Student: The target is a heme oxygenase-like protein from Mucilaginibacter.

Target sequence: MLAEQLKHDTLESHQALEKILITKIRAIRSTNDYINLLQLFYTYFGGLEKQMSTMLVSDILPDYHDRRKAASLAEDITALGATPAELAATGSLPVLGSVPAALGALYVIEGSTLGGQVISRMIAGQLTLPEQLGLSFFTGYGAETQPMWQKFKNSINGLALTPEEALAMIDAARETFVKFKKWMDSHG

Starting minibinder: FLVLPKEEFEEILEEIRRGMRRNFRQRIREKGLRGGEEIREEARKYRRERAEVMAELRESNPYD

The two are predicted to dock like this:
Amino acid sequence: MLAEQLKHDTLESHQALEKILITKIRAIRSTNDYINLLQLFYTYFGGLEKQMSTMLVSDILPDYHDRRKAASLAEDITALGATPAELAATGSLPVLGSVPAALGALYVIEGSTLGGQVISRMIAGQLTLPEQLGLSFFTGYGAETQPMWQKFKNSINGLALTPEEALAMIDAARETFVKFKKWMDSHG
Amino acid sequence: FLVLPKEEFEEILEEIRRGMRRNFRQRIREKGLRGGEEIREEARKYRRERAEVMAELRESNPYD
Repeated sequence: MLAEQLKHDTLESHQALEKILITKIRAIRSTNDYINLLQLFYTYFGGLEKQMSTMLVSDILPDYHDRRKAASLAEDITALGATPAELAATGSLPVLGSVPAALGALYVIEGSTLGGQVISRMIAGQLTLPEQLGLSFFTGYGAETQPMWQKFKNSINGLALTPEEALAMIDAARETFVKFKKWMDSHG
Repeated sequence: FLVLPKEEFEEILEEIRRGMRRNFRQRIREKGLRGGEEIREEARKYRRERAEVMAELRESNPYD
């Protein structure tokens, strides 16, 4: 199934990103440290989302507008007293030249809702944030996280893609992980 | 996001468990609880919450 192939074909780049991310999270000691992490996510995911906004993703993924957006990162940053930074330049991002490629990037973004459950709990244990302030993005769908992820995978597996389109999706997902790691390494 | 090796994932879960224990102890202090039954009731609530959280987190990292 295509979602399983995505998982297998991106495992190495996914794990490489996660090792850097976990190291950064473990190093968080202040609200400002956490704001810096939120900015990395906002500027990168927001940049991807900006590319997607000029495409017709909802024609292929009908629930796209129900999916978590970078606006929640902007809201978290603002709630903690900072200003969302400028989105990553196109040269720092994978180029999403087709809707299948956009869905590859979205696989990474949606998959991050699963990891967000872990991340939000780590942050809550490392900082004293009043009233869980600034955790809405990583909390994501909350109790609906597994259903939303399964629904996304079902949508991917139901697509009638050509082999070239499937490859474009997988390549975009891999590039999304690789370039996000580079983004975190160079700006963290 | 978390397709980490099992050993590293379990380390993260233990870190979270310790954070939850610190928060539980802080709740006891903030409520001023000193009676055994009050503390036991808070401990039961904490253990239920911890079990639910750990189960949810294991579902979020489908490592092989």

All structures and binding effects here are computed, not measured.

What does Val3→Arg/Ile16→Arg do to the binder?

Tutor: Loop residue Val3 rests against the target's Leu11, His14 and Gln15, and Ile16, in helix 1, against its Arg121 and Met122. Computed binding drops sharply. No reliable pose emerges, perhaps because long, charged side chains fit these sites poorly.

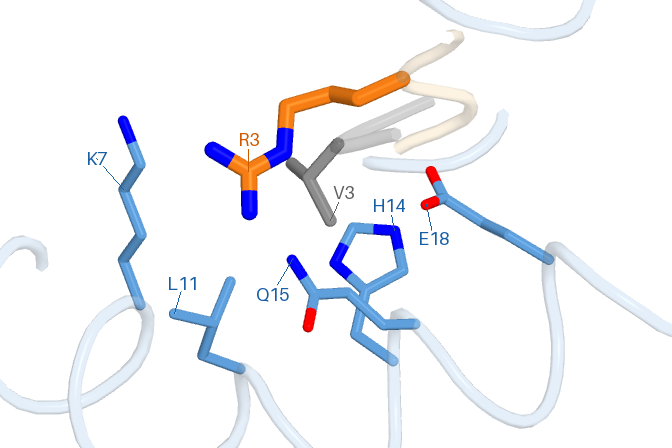
Val3→Arg, with the old side chain gray, the new one orange, and target residues including Leu11, His14 and Gln15 blue. In every panel, a dashed line is a polar contact in that particular model; the text goes by what most predictions agree on, which may be fewer bonds.

Student: What about Glu15→Ala/Ser60→Leu?

Tutor: Glu15, in helix 1, forms a salt bridge with target Arg26; Ser60, in helix 2, hydrogen-bonds to target Leu114's backbone. Predicted binding is essentially unchanged. Leu60 meets target Leu114 and Gln117, possibly offsetting the lost polar contacts.

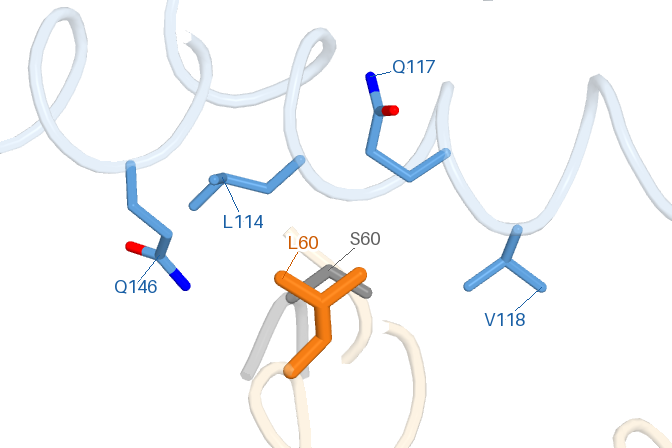
Ser60→Leu with target Leu114, Gln117, Val118 and Gln146.

Student: And Leu4→Lys/Ser60→Tyr?

Tutor: Loop residue Leu4 touches target Glu18, and Ser60 target Leu114. Computed binding holds about level. Tyr60 reaches across target Leu114, Gln117, Thr145 and Gln146, but Lys4 finds no stable partner and its loop loses contacts, so the effects may cancel.

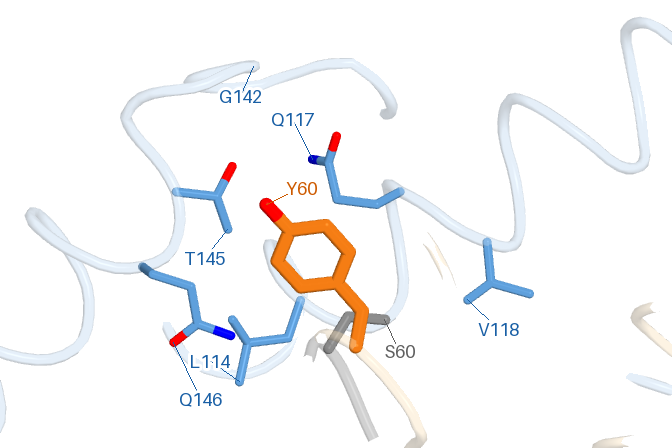
Ser60→Tyr with target Leu114, Gln117, Thr145 and Gln146.

Student: How does Glu8→Leu/Ser60→Leu fare?

Tutor: Glu8, in helix 1, grazes target Ile22 and Arg26, while Ser60 bonds to target Leu114. Predicted binding is improved, making this variant the current lead. Leu60 lies against target Gln117, and Leu8 hardly engages. Leucine at 60 may pay off when Glu15 is retained, though neither mutation is tested alone.

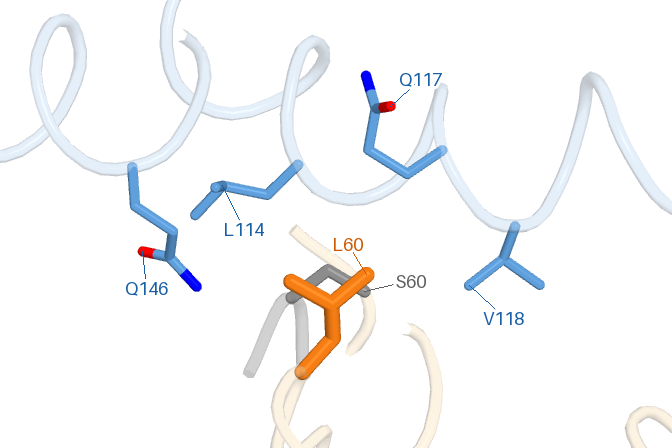
Ser60→Leu near target Leu114, Gln117 and Val118.

Student: From that lead, what about Phe1→Tyr/Leu60→Phe?

Tutor: N-terminal Phe1 sits among target His14, Gly111, Leu114 and Trp149; Leu60 touches target Gln117. The pair is expected to make little difference. Tyr1 hydrogen-bonds to target Tyr107, and Phe60 adds target Leu114 and Gln146, but these contacts bring no evident gain.

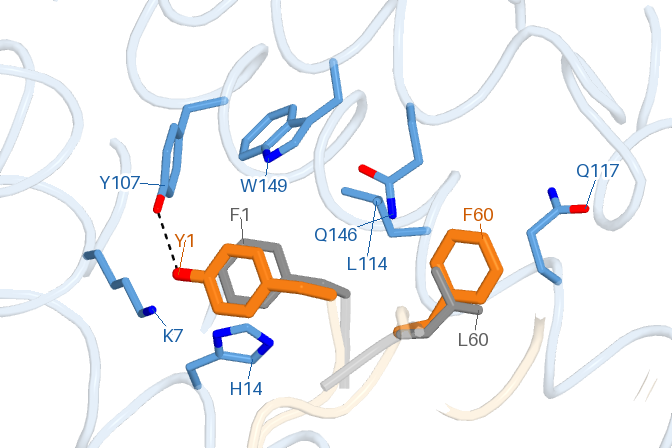
Phe1→Tyr/Leu60→Phe with target His14, Tyr107, Leu114 and Gln117.

Student: And Leu4→Ile/Ile16→Lys?

Tutor: Leu4 now contacts target Ile22, and Ile16 target Arg121 and Met122. Predicted binding is greatly reduced, with no dependable pose. Both variants placing a positive charge at 16 fare badly, suggesting repulsion by Arg121 or lost hydrophobic packing, although each carries another mutation.

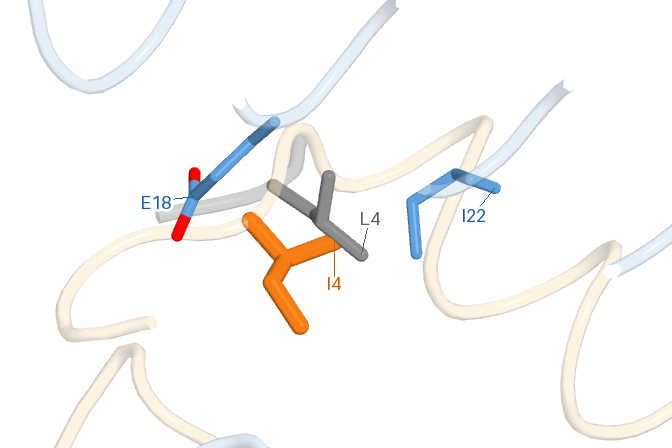
Leu4→Ile with target Glu18 and Ile22.

Student: What happens with Glu15→Met/Leu60→Phe?

Tutor: Glu15 pairs with target Arg26, and Leu60 meets target Gln117. Computed binding goes far down. Met15 touches target Arg26, Met122 and Gln126, while Phe60 repeats its earlier contacts. Since Phe60 is tolerated alongside Tyr1, the missing salt bridge is the likelier cause.

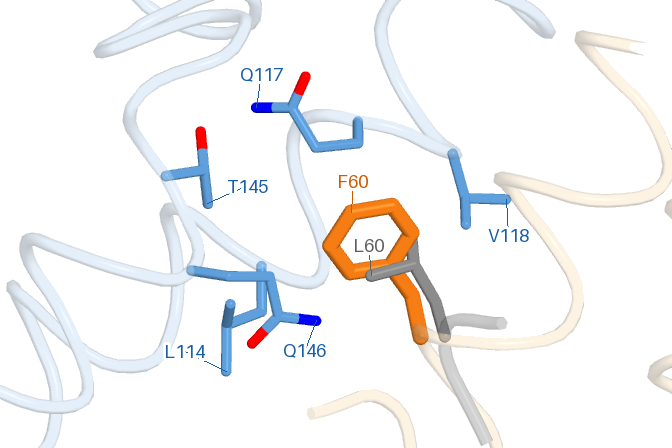
Leu60→Phe with target Leu114, Gln117 and Gln146.

Student: What about Ile12→Leu/Leu57→Ala?

Tutor: Ile12, in helix 1, lies against target Ile22 and Met122; Leu57, in helix 2, covers target Gln117, Val118 and Arg121. This is expected to hurt badly. There is no trustworthy pose to inspect, but alanine may leave a gap in the hydrophobic interface.

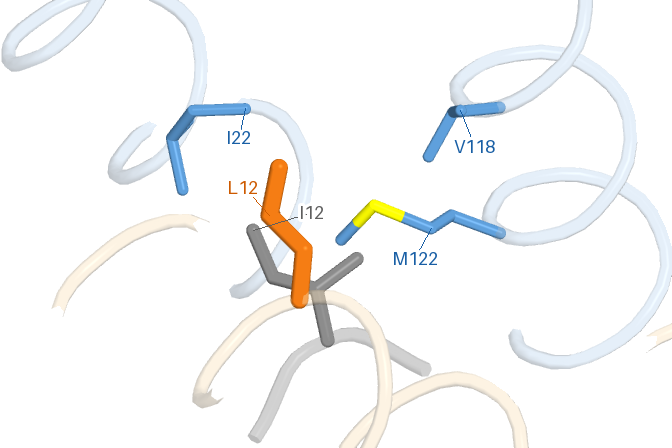
Ile12→Leu with target Ile22, Val118 and Met122.

Student: And Gly19→Ile/Glu59→Leu?

Tutor: Gly19, in helix 1, only brushes target Gly125, as Glu59, in helix 2, does target Gln146. Computed binding falls steeply. Leu59 stays peripheral, Ile19 presses on Gly125, and binder Asn23 loses its hydrogen bond to target Ala124's backbone. Bulk at 19 may push the facing helices apart.

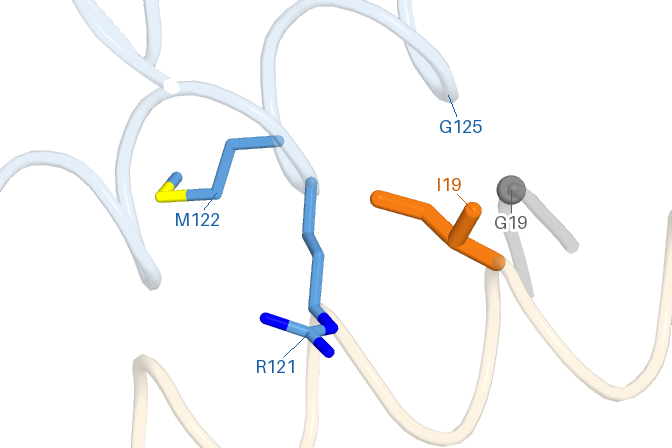
Gly19→Ile with target Arg121, Met122 and Gly125.

Student: How about Glu11→Gln/Glu49→Asp?

Tutor: Glu11, in helix 1, makes another salt bridge to target Arg26; Glu49, in helix 2, scarcely reaches target Arg121. Predicted binding stays about the same. Asp49 has no lasting contact, while Gln11 hydrogen-bonds to Arg26, which may suffice with Glu15 still supplying charge.

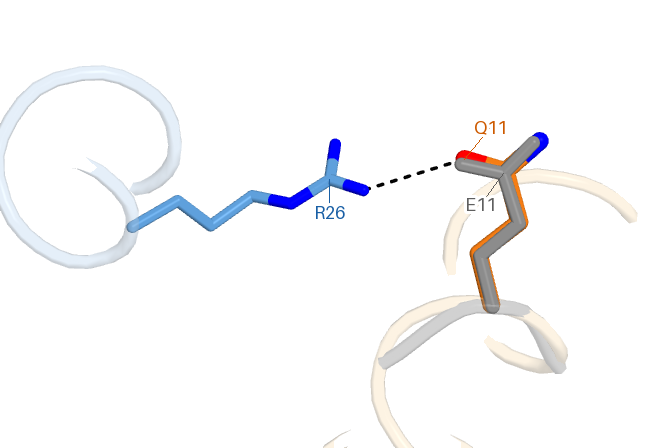
Glu11→Gln with target Arg26.

Student: What does Glu15→Lys/Leu60→Met do?

Tutor: It replaces the partners of target Arg26 and Gln117, respectively. Predicted binding is strongly reduced. Met60 contacts target Leu114, Gln117 and Val118, but Lys15 puts a positive charge beside Arg26, probably turning attraction into repulsion.

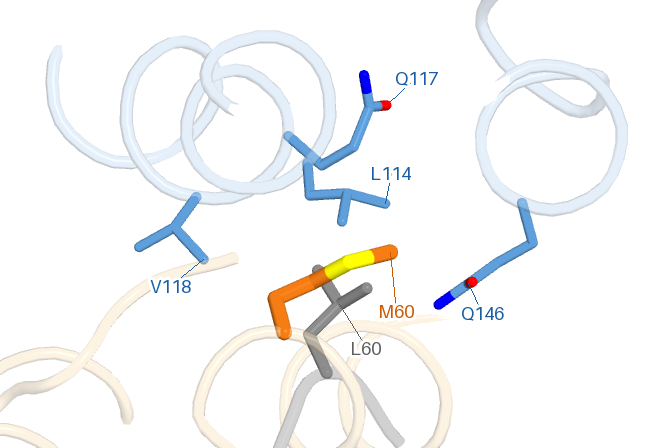
Leu60→Met with target Leu114, Gln117 and Val118.

Student: And Val3→Glu/Asn61→Phe?

Tutor: Val3 touches target Leu11, His14, Gln15 and Glu18; Asn61, in the C-terminal loop, has no regular partner. Computed binding goes up, and this becomes the current lead. Glu3 keeps most of valine's contacts and adds a backbone hydrogen bond to Gln15, while Phe61 settles onto target Leu114 and Val118. Covering that hydrophobic patch plausibly helps, though either mutation could be responsible.

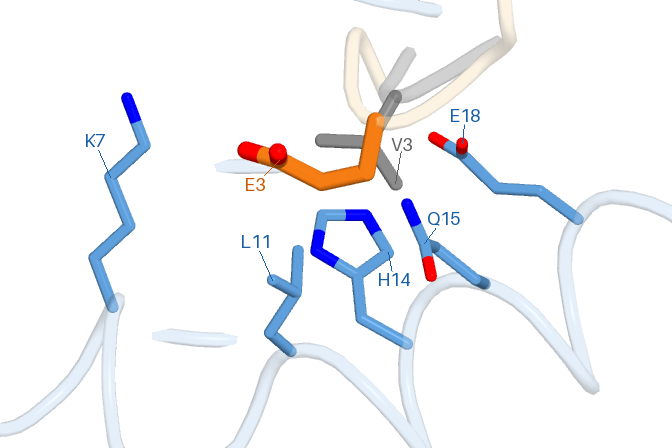
Val3→Glu with target Leu11, His14, Gln15 and Glu18.

Student: Building on that, what about Arg22→Glu/Phe61→Tyr?

Tutor: Arg22, in helix 1, hydrogen-bonds to target Gly125's backbone, and Phe61 covers target Leu114 and Val118. Predicted binding is reduced. Neither replacement holds a contact. Glutamate cannot donate that hydrogen bond, and tyrosine's hydroxyl may suit the nonpolar patch poorly, so both could contribute.

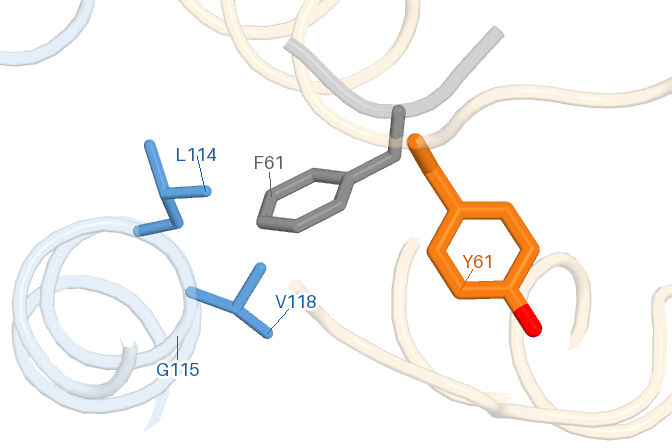
Phe61→Tyr with target Leu114, Gly115 and Val118.

Student: How does Phe1→Leu/Gly19→Phe fare?

Tutor: Phe1 now nestles among target His14, Leu17, Glu18, Ser112 and Phe177, while Gly19 skims target Gly125. Computed binding goes down. Leu1 makes backbone hydrogen bonds but lacks the ring's packing. Phe19 meets target Gly125 and Gln126, and binder Asn23 again loses its bond. Lost packing, crowding or both may be responsible.

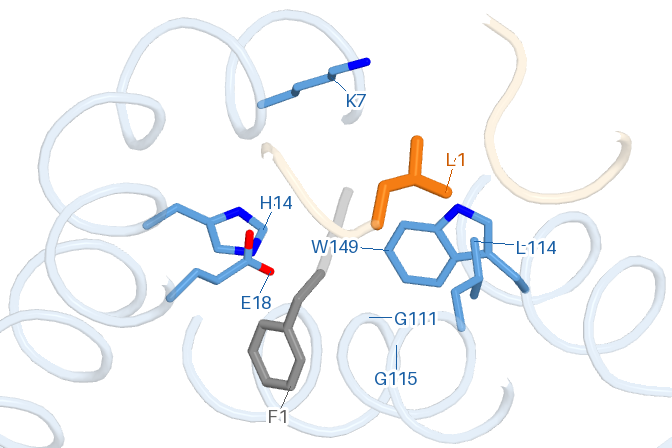
Phe1→Leu with target His14, Glu18, Gly111 and Leu114.

Student: And Ile12→Leu/Leu57→Ile?

Tutor: Ile12 contacts target Ile22 and Met122, and Leu57 target Gln117 and Val118. Predicted binding is roughly unchanged, so the current lead stays. Leu12 adds Val118, while Ile57 sits more loosely. Tolerance of Leu12 here points to Ala57 as the likelier problem in the earlier pairing.

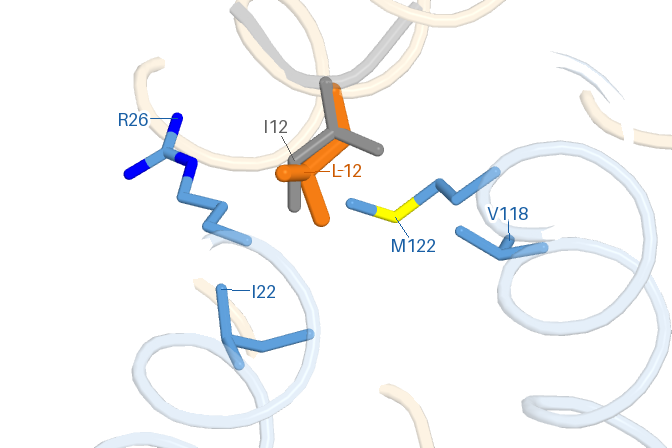
Ile12→Leu near target Ile22, Arg26, Val118 and Met122.

Student: Which design comes out best overall?

Tutor: The one carrying Val3→Glu/Glu8→Leu/Ser60→Leu/Asn61→Phe. Its predicted binding is greatly improved over the start, and its interface is modelled with confidence.

Final sequence: FLELPKELFEEILEEIRRGMRRNFRQRIREKGLRGGEEIREEARKYRRERAEVMAELRELFPYD

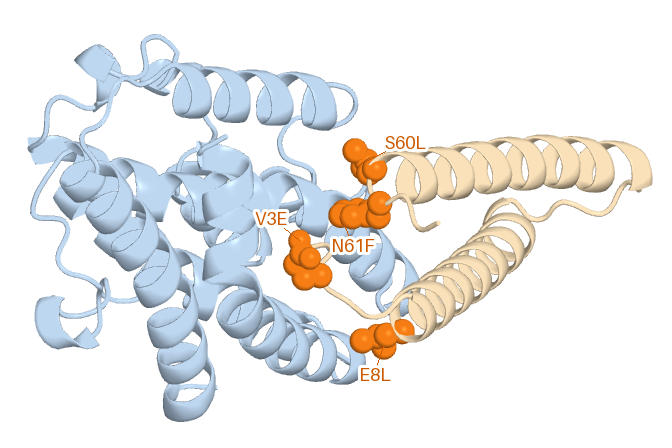
The final complex, with the target pale blue, the binder pale orange and side chains that differ from the start as orange spheres.

Student: What does this target want from a binder?

Tutor: The predictions favor hydrophobic side chains along the target helix bearing Leu114, Gln117, Val118, Arg121 and Met122. On the binder, that means isoleucine or leucine at 12 and 57, isoleucine at 16, leucine at 60 and phenylalanine at 61. At the N-terminus, they favor an aromatic residue at 1, with position 3 bonding through its backbone to target Gln15 and Glu18; glutamate fits there.

Around this core, they favor binder Glu15 opposite target Arg26, glutamate or glutamine at 11, and glycine at 19, where it seems to let binder Asn23 reach the target's backbone alongside Arg22. Because the mutations come in pairs, the cautions are inferences: avoid positive charge at 15 or 16, removing the acid at 15, bulk at 19, alanine at 57, and tyrosine at 61 together with glutamate at 22.